# Editing a nanobody against a cytidylyltransferase domain

The target was a cytidylyltransferase domain-containing protein from Paenibacillaceae, and its sequence here may cover just one domain. The site combined a largely hydrophobic patch of loops and neighbouring helical residues with a helical surface carrying acidic side chains. The binder was a 112-residue nanobody.

Target sequence: MKVIVIIQARMGSTRLPGKIMLPLGSTVVLDYVVSRSKQIGGVTDVIIATSTSDKDTPIWEWCKKNQVSCFRGSEEDVLSRFYDCATAYQPDYFIRVTSDCPFLDYQMMNQIMKQVEEQPVDFVFVNGALPRGLEAEIASFSALETMNRVAREAKYREHVTYYAYEHKHQFQTTSFQAPISLCHPEIRITLDTEDDYLLCHAVAQHFNGDLLVPSQSIVDYLLEHPELAQINSHVKQKDI

Starting nanobody: EVQLVESGGGLVQAGGSLRLSCVASGIDISKSILAWYRQPPGNERDWVATITSRGILYADSVKGRFTVSRDNAKNTLYLQMNSLEPEDTATYYCWDNEGYIWGQGTLVTVSS

Modelled complex:
Amino acid sequence: MKVIVIIQARMGSTRLPGKIMLPLGSTVVLDYVVSRSKQIGGVTDVIIATSTSDKDTPIWEWCKKNQVSCFRGSEEDVLSRFYDCATAYQPDYFIRVTSDCPFLDYQMMNQIMKQVEEQPVDFVFVNGALPRGLEAEIASFSALETMNRVAREAKYREHVTYYAYEHKHQFQTTSFQAPISLCHPEIRITLDTEDDYLLCHAVAQHFNGDLLVPSQSIVDYLLEHPELAQINSHVKQKDI
Amino acid sequence: EVQLVESGGGLVQAGGSLRLSCVASGIDISKSILAWYRQPPGNERDWVATITSRGILYADSVKGRFTVSRDNAKNTLYLQMNSLEPEDTATYYCWDNEGYIWGQGTLVTVSS
Repeated sequence: MKVIVIIQARMGSTRLPGKIMLPLGSTVVLDYVVSRSKQIGGVTDVIIATSTSDKDTPIWEWCKKNQVSCFRGSEEDVLSRFYDCATAYQPDYFIRVTSDCPFLDYQMMNQIMKQVEEQPVDFVFVNGALPRGLEAEIASFSALETMNRVAREAKYREHVTYYAYEHKHQFQTTSFQAPISLCHPEIRITLDTEDDYLLCHAVAQHFNGDLLVPSQSIVDYLLEHPELAQINSHVKQKDI
Repeated sequence: EVQLVESGGGLVQAGGSLRLSCVASGIDISKSILAWYRQPPGNERDWVATITSRGILYADSVKGRFTVSRDNAKNTLYLQMNSLEPEDTATYYCWDNEGYIWGQGTLVTVSS
């Protein structure tokens, strides 16, 4: 089973421009995402998929400096960018990672990977009320081909897996039960706003810039320090 | 075009103070996240401090000694450095996250 990680990354952001290049720990936000993606067992390649826009050249330059594979494709059509990137690698599966999740749970993805190895499906949907910012999504390459061909509405082109969530009957699907110890939906550890960034910084600082700190340890830390968890508790998650 | 120009570097004795300025053009610093970095001789660039609209973040090595501020009317970022140590010797850069732009740097030398 050949599995790749595709990290969607752009400098553009409405609420926090350039967020993925902000300093975090001893490095930048994007390095957390890449380093944690590389810890997913059985993955053959980790690729940053960015646009061909000049505004995204800093991402391409960062990838060259840090010896990270980089694919440049459509700015607006994120689904085609994923398809074109994945086509170069011919995987059985890809893992979608968004660059606004510096603390993604690579250990949970390792468990999901084991489940897919035992029961091949097109998609695995996570059951459980998780904190925002821990999840990556696995899908079959054949499902990506199908979505790229049939999902024509702009919302499906922008949000790579959204077509599958609305049309589950067209795919082979199963679910993964999130560990109860992670199910604290009041916690938000994603990166969209300045308040999110202040919280991410506090977490990174507490763990001494450890790029690979377990997500469970971060959840436990925030449960013990509700004053920190409150920094971004008012932030509204954007709708699709 | 976005430009950042640092100034205020120089030679200072250990225990002394120095204030760096970064004048921005082409961006509105009141809406930007800005940072100070430094590059010690022969070493890589290290993060020093970041200013956001919500707060200011400091590297542990400078906490309590360095203070970041900005003057939105002058579109200028400041770094007040107190209790300077020889380890603070570096070229200091300002950085803008929105434009992903670096200044040219200003050299600070702290003698013992």

Residues are numbered sequentially along each chain, not by an antibody scheme. Nothing was measured: every structure was predicted, and every binding outcome was inferred from those predictions.

At the start, the nanobody's CDR3 loop lay across target Met11, Pro17, Met21, Leu22, Pro23 and Pro58. CDR2 faced the helical surface running from target Glu194 to Gln205, and Ile33 of CDR1 sat between the two regions. Framework residues joined in, with Trp47 against target Pro23 and His201, and Asp60 hydrogen-bonded to target Gln205.

Each mutant was made from, and compared with, the best design so far, called the reference.

## CDR3 and the hydrophobic patch

The first mutant combined Trp95Tyr and Asn97Met in CDR3, and it came out far behind in the prediction. In the reference, Trp95 rested against target Met21, Leu22 and Pro23, while Asn97 touched Leu22 and hydrogen-bonded to the backbone of Pro17. The mutant could not be placed reliably on the target. Methionine cannot replace an amide's hydrogen bond and tyrosine covers less surface than tryptophan, but the pair did not show which edit mattered.

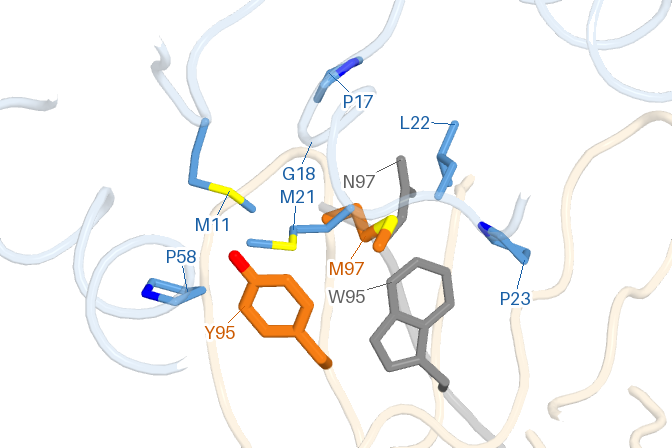
Trp95Tyr and Asn97Met near target Pro17, Met21, Leu22 and Pro23, with old side chains in gray, new ones in orange and target residues in blue. These views use one predicted model apiece and draw its polar contacts as dashes; the text follows the consensus of the predictions, so the two can differ.

With Asn97Trp alone, the modelled interaction became much weaker. Again no dependable binding position emerged. A bulky indole probably could not fit where the small amide had approached the target backbone.

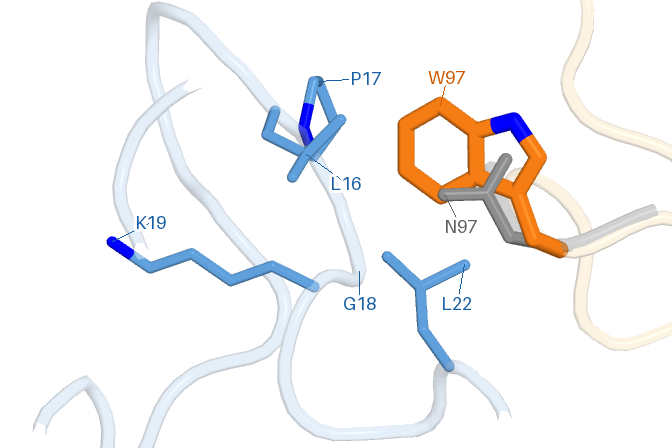
Asn97Trp beside target Pro17, Gly18 and Leu22.

Tyr100Ser, further along CDR3, made the nanobody less likely to bind, by the model. Tyrosine had spanned target Met11, Met21 and Pro58, whereas serine reached only Pro58. Binder Tyr58 also lost its backbone hydrogen bond to target Gln205. Methionines pack well against aromatic rings, so leaving them uncovered was a plausible cost.

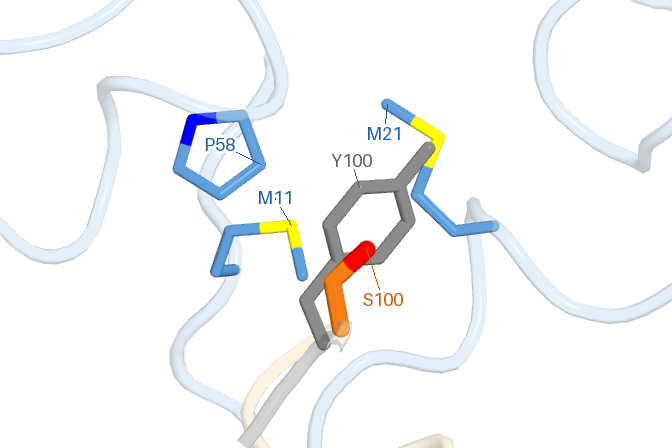
Tyr100Ser with target Met11, Met21 and Pro58.

Glu98Gly left the prediction essentially unchanged, and the reference stayed. The glutamate had leaned on target Pro17, which glycine only grazed. That CDR3 contact apparently contributed little.

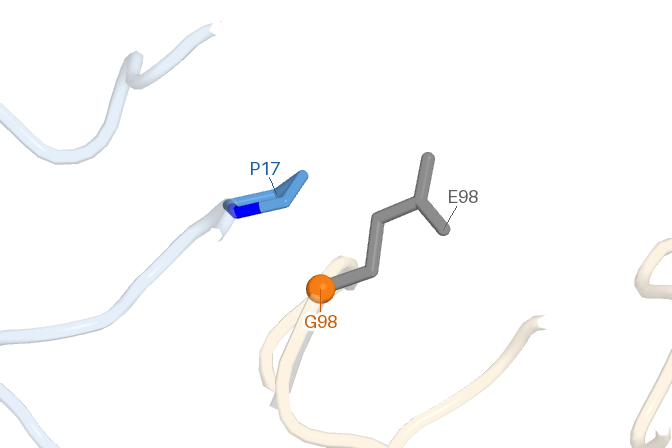
Glu98Gly next to target Pro17.

## Across the three CDRs

The CDR1 edit Ile33His fell far behind the reference in the prediction. Isoleucine had nestled against target Leu22 and Glu194. Histidine kept the Leu22 contact and hydrogen-bonded to Glu194. Binder Thr52 and Asn97 gained hydrogen bonds too, and Tyr37 reached target Pro23, but Trp95 lost Leu22. These contacts did not explain so large a drop, though a polar ring may have fitted poorly in a space suited to a compact hydrophobic group.

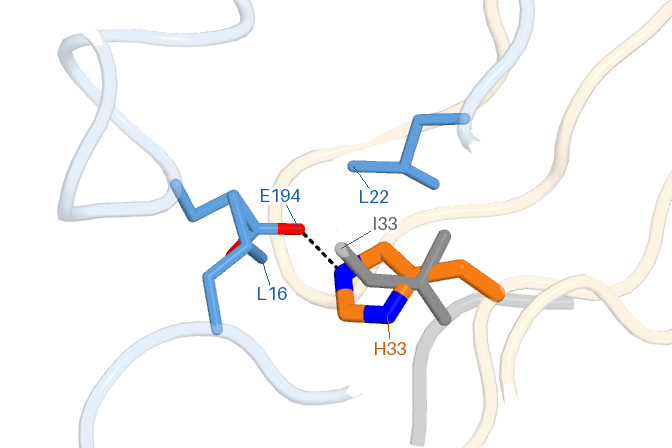
Ile33His among target Leu16, Leu22 and Glu194.

Tyr100Leu weakened the modelled interaction. Leucine still touched target Met11, Met21 and Pro58, and the only contact lost was between binder Glu98 and target Pro17. Reaching the same neighbours was apparently not enough, and tyrosine's broad, flat ring may have covered them better.

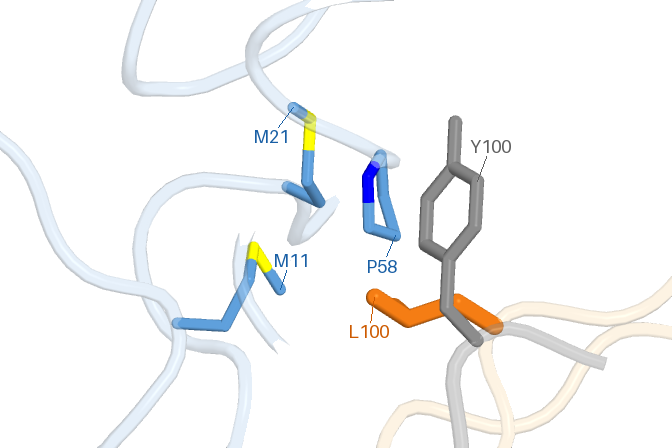
Tyr100Leu against target Met11, Met21 and Pro58.

Tyr58Ser, in CDR2, was about as likely to bind as the reference, by the model, and was not kept. The backbone hydrogen bond to target Gln205 gave way to a marginal contact. Neither that bond nor the ring seemed important.

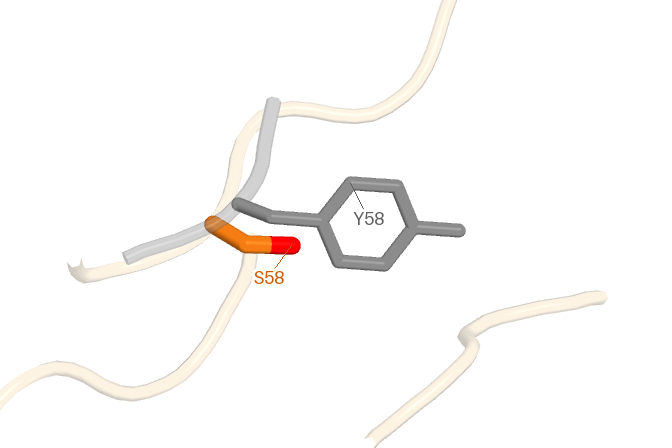
Tyr58Ser in the nanobody, with no target residue close enough to be drawn.

Ile33Met came out behind in the prediction. The longer side chain kept target Leu22 and Glu194 and extended to Tyr197, but binder Trp95 lost Pro23 and Tyr58 lost its bond to Gln205. As with histidine, a gain at position 33 came with a loss at Trp95, suggesting that isoleucine's shape let its neighbours settle.

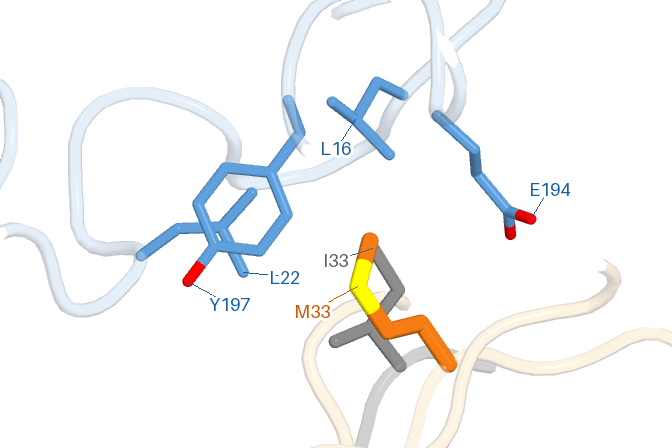
Ile33Met with target Leu22, Glu194 and Tyr197.

## The acidic helix and the adjoining patch

Ser53Thr, in CDR2, strengthened the modelled interaction and became the reference. Serine had hydrogen-bonded to target Glu194 through both backbone and side chain. Threonine preserved that arrangement and also packed against the glutamate. Its extra methyl group probably added a snug contact without sacrificing the hydroxyl.

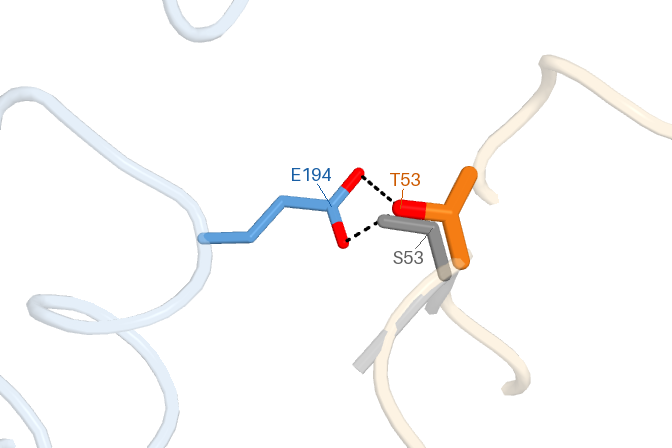
Ser53Thr beside target Glu194.

Trp95Val came out level with this reference in the prediction and was not carried forward. Tryptophan had been touching target Leu22 and Pro23, while valine made no lasting contact. Binder Glu44 lost a salt bridge to target Lys65, Thr52 left Tyr197, and Asn97 traded packing on Gly18 for a hydrogen bond to its backbone. The contacts did not explain why these losses cost so little, but the large ring was evidently dispensable here.

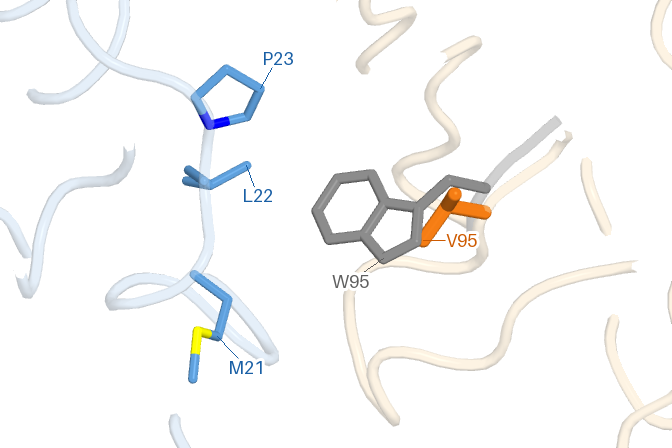
Trp95Val near target Met21, Leu22 and Pro23.

The mutant pairing Arg54Lys in CDR2 with Glu98Ala in CDR3 was more likely to bind, by the model, and both edits entered the reference. Lysine kept arginine's salt bridge to target Asp195 and lay against that residue, though the packing and backbone hydrogen bond to Glu194 dropped away. Alanine only brushed target Pro17. A positive charge still suited the acidic helix, but neither edit was tested alone, so the gain could not be assigned.

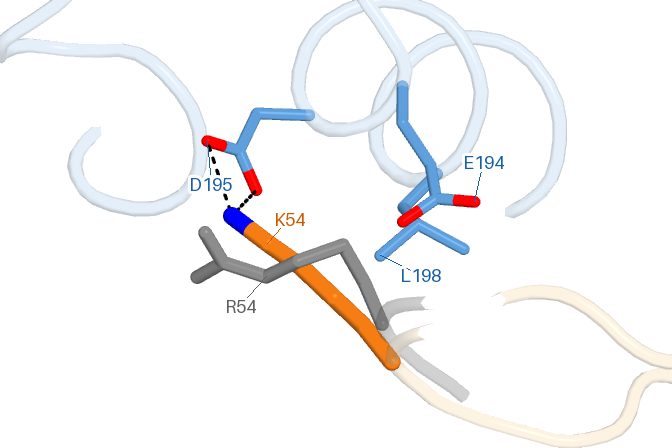
Arg54Lys with target Glu194, Asp195 and Leu198.

## The edges of CDR3 and the CDR2 turn

After Tyr100Asn, the modelled interaction was weaker. Like serine, asparagine retained target Pro58 but lost Met11 and Met21. A short polar side chain again seemed a poor match for the methionines.

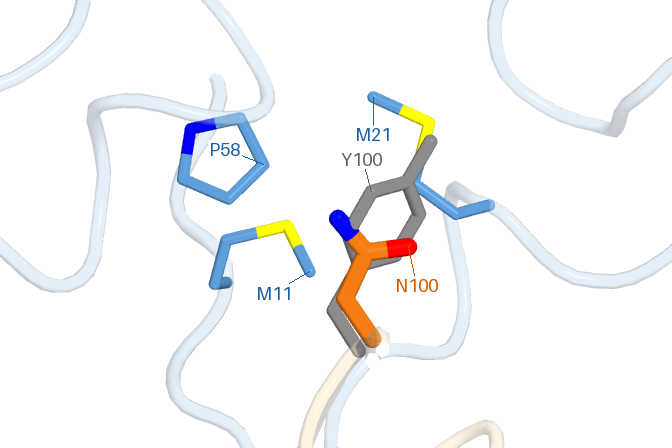
Tyr100Asn facing target Met11, Met21 and Pro58.

Combining Ile56Gln with Tyr100Asn also put the mutant behind in the prediction. Position 56, in CDR2, had no persistent target contact with either side chain, and Asn100 again touched only Pro58. Since Tyr100Asn had fallen behind by itself, it was the likely cause.

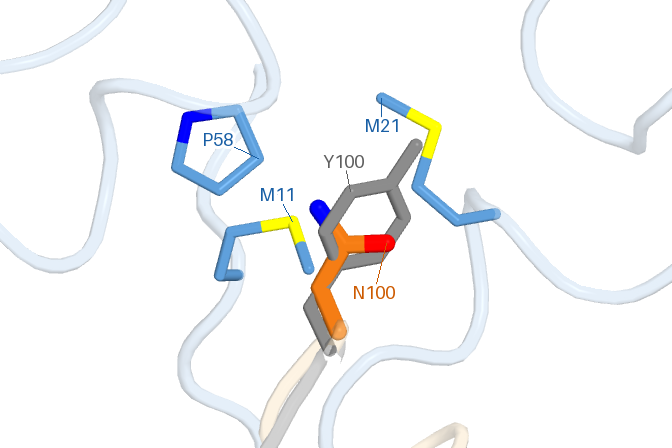
Tyr100Asn, from the mutant that also carried Ile56Gln, near target Met11, Met21 and Pro58.

Lys54His together with Asn97Trp made binding far less likely, by the model. The reference had the Lys54 salt bridge to target Asp195 and had Asn97 tucked against Pro17, Gly18 and Leu22, but the mutant's placement was too uncertain to read. Histidine is mostly uncharged at neutral pH and would form that bridge poorly. However, Asn97Trp alone had already caused a large drop, so the effect of Lys54His remained unknown.

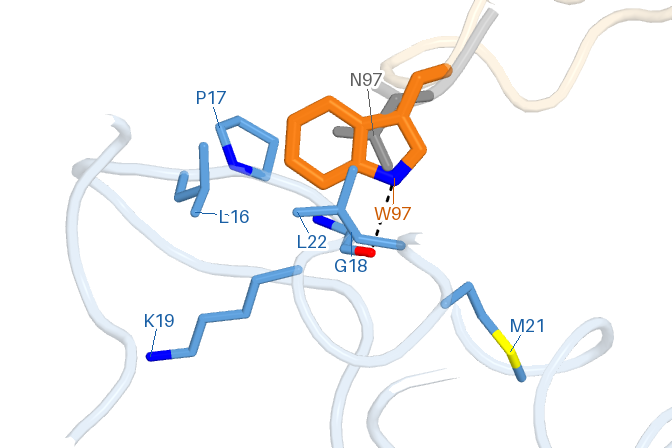
Asn97Trp, from the mutant that also carried Lys54His, beside target Pro17, Gly18 and Leu22.

Asn97His trailed the reference in the prediction. Histidine kept the hydrogen bond to the target's Pro17 backbone and the contact with Leu22, but lost Gly18. It fell less far than tryptophan had, consistent with a tight space that favored a small hydrogen-bond donor.

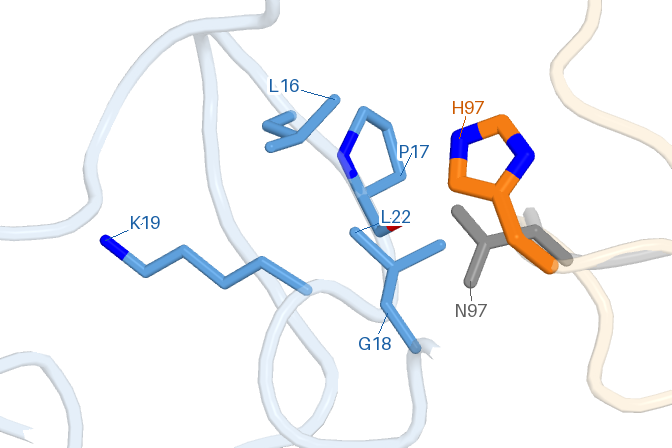
Asn97His with target Pro17, Gly18 and Leu22.

With Gly55Ala in CDR2, the modelled interaction grew stronger, and the mutant became the reference. Glycine had made no stable target contact, whereas alanine met target Leu198. Nearby, binder Thr52 gained a hydrogen bond to Glu194. The methyl group probably filled a small hydrophobic gap and may also have steadied the turn.

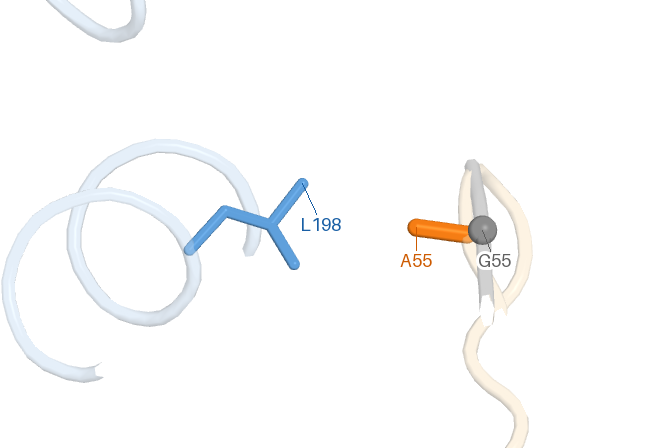
Gly55Ala next to target Leu198.

## The assembled interface

The best design overall carried Ser53Thr, Arg54Lys, Gly55Ala and Glu98Ala. It came out far ahead of the starting nanobody in the prediction, with a confidently modelled interface.

Final nanobody: EVQLVESGGGLVQAGGSLRLSCVASGIDISKSILAWYRQPPGNERDWVATITTKAILYADSVKGRFTVSRDNAKNTLYLQMNSLEPEDTATYYCWDNAGYIWGQGTLVTVSS

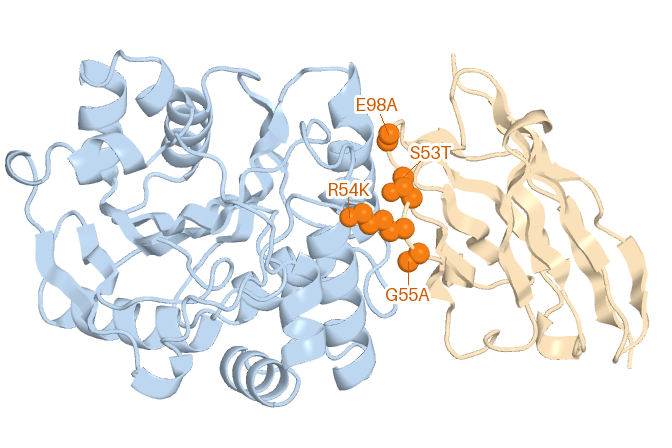
The whole final complex, with the target in pale blue, the nanobody in pale orange and side chains that differ from the start as orange spheres.

## What this target wants

On the helical surface, the predictions favored small refinements of CDR2. Binder Thr52 and Thr53 offered hydroxyls to target Glu194, Lys54 offered a positive charge to Asp195, and Ala55 set a methyl against Leu198. Binder Leu57 and Trp47 supplied hydrophobic contacts, and Asp60 and Glu44 polar ones, though none of these four was varied.

On the hydrophobic patch, the predictions favored aromatic Tyr100 over target Met11, Met21 and Pro58, small polar Asn97 at the Pro17 backbone, and compact, branched Ile33 beside Leu22. Binder positions 58, 95 and 98 tolerated the smaller side chains tried singly. The changes to avoid, by the model, were rings at 97, polar rings or longer chains at 33, and small polar or aliphatic replacements at 100, even when they kept or added contacts.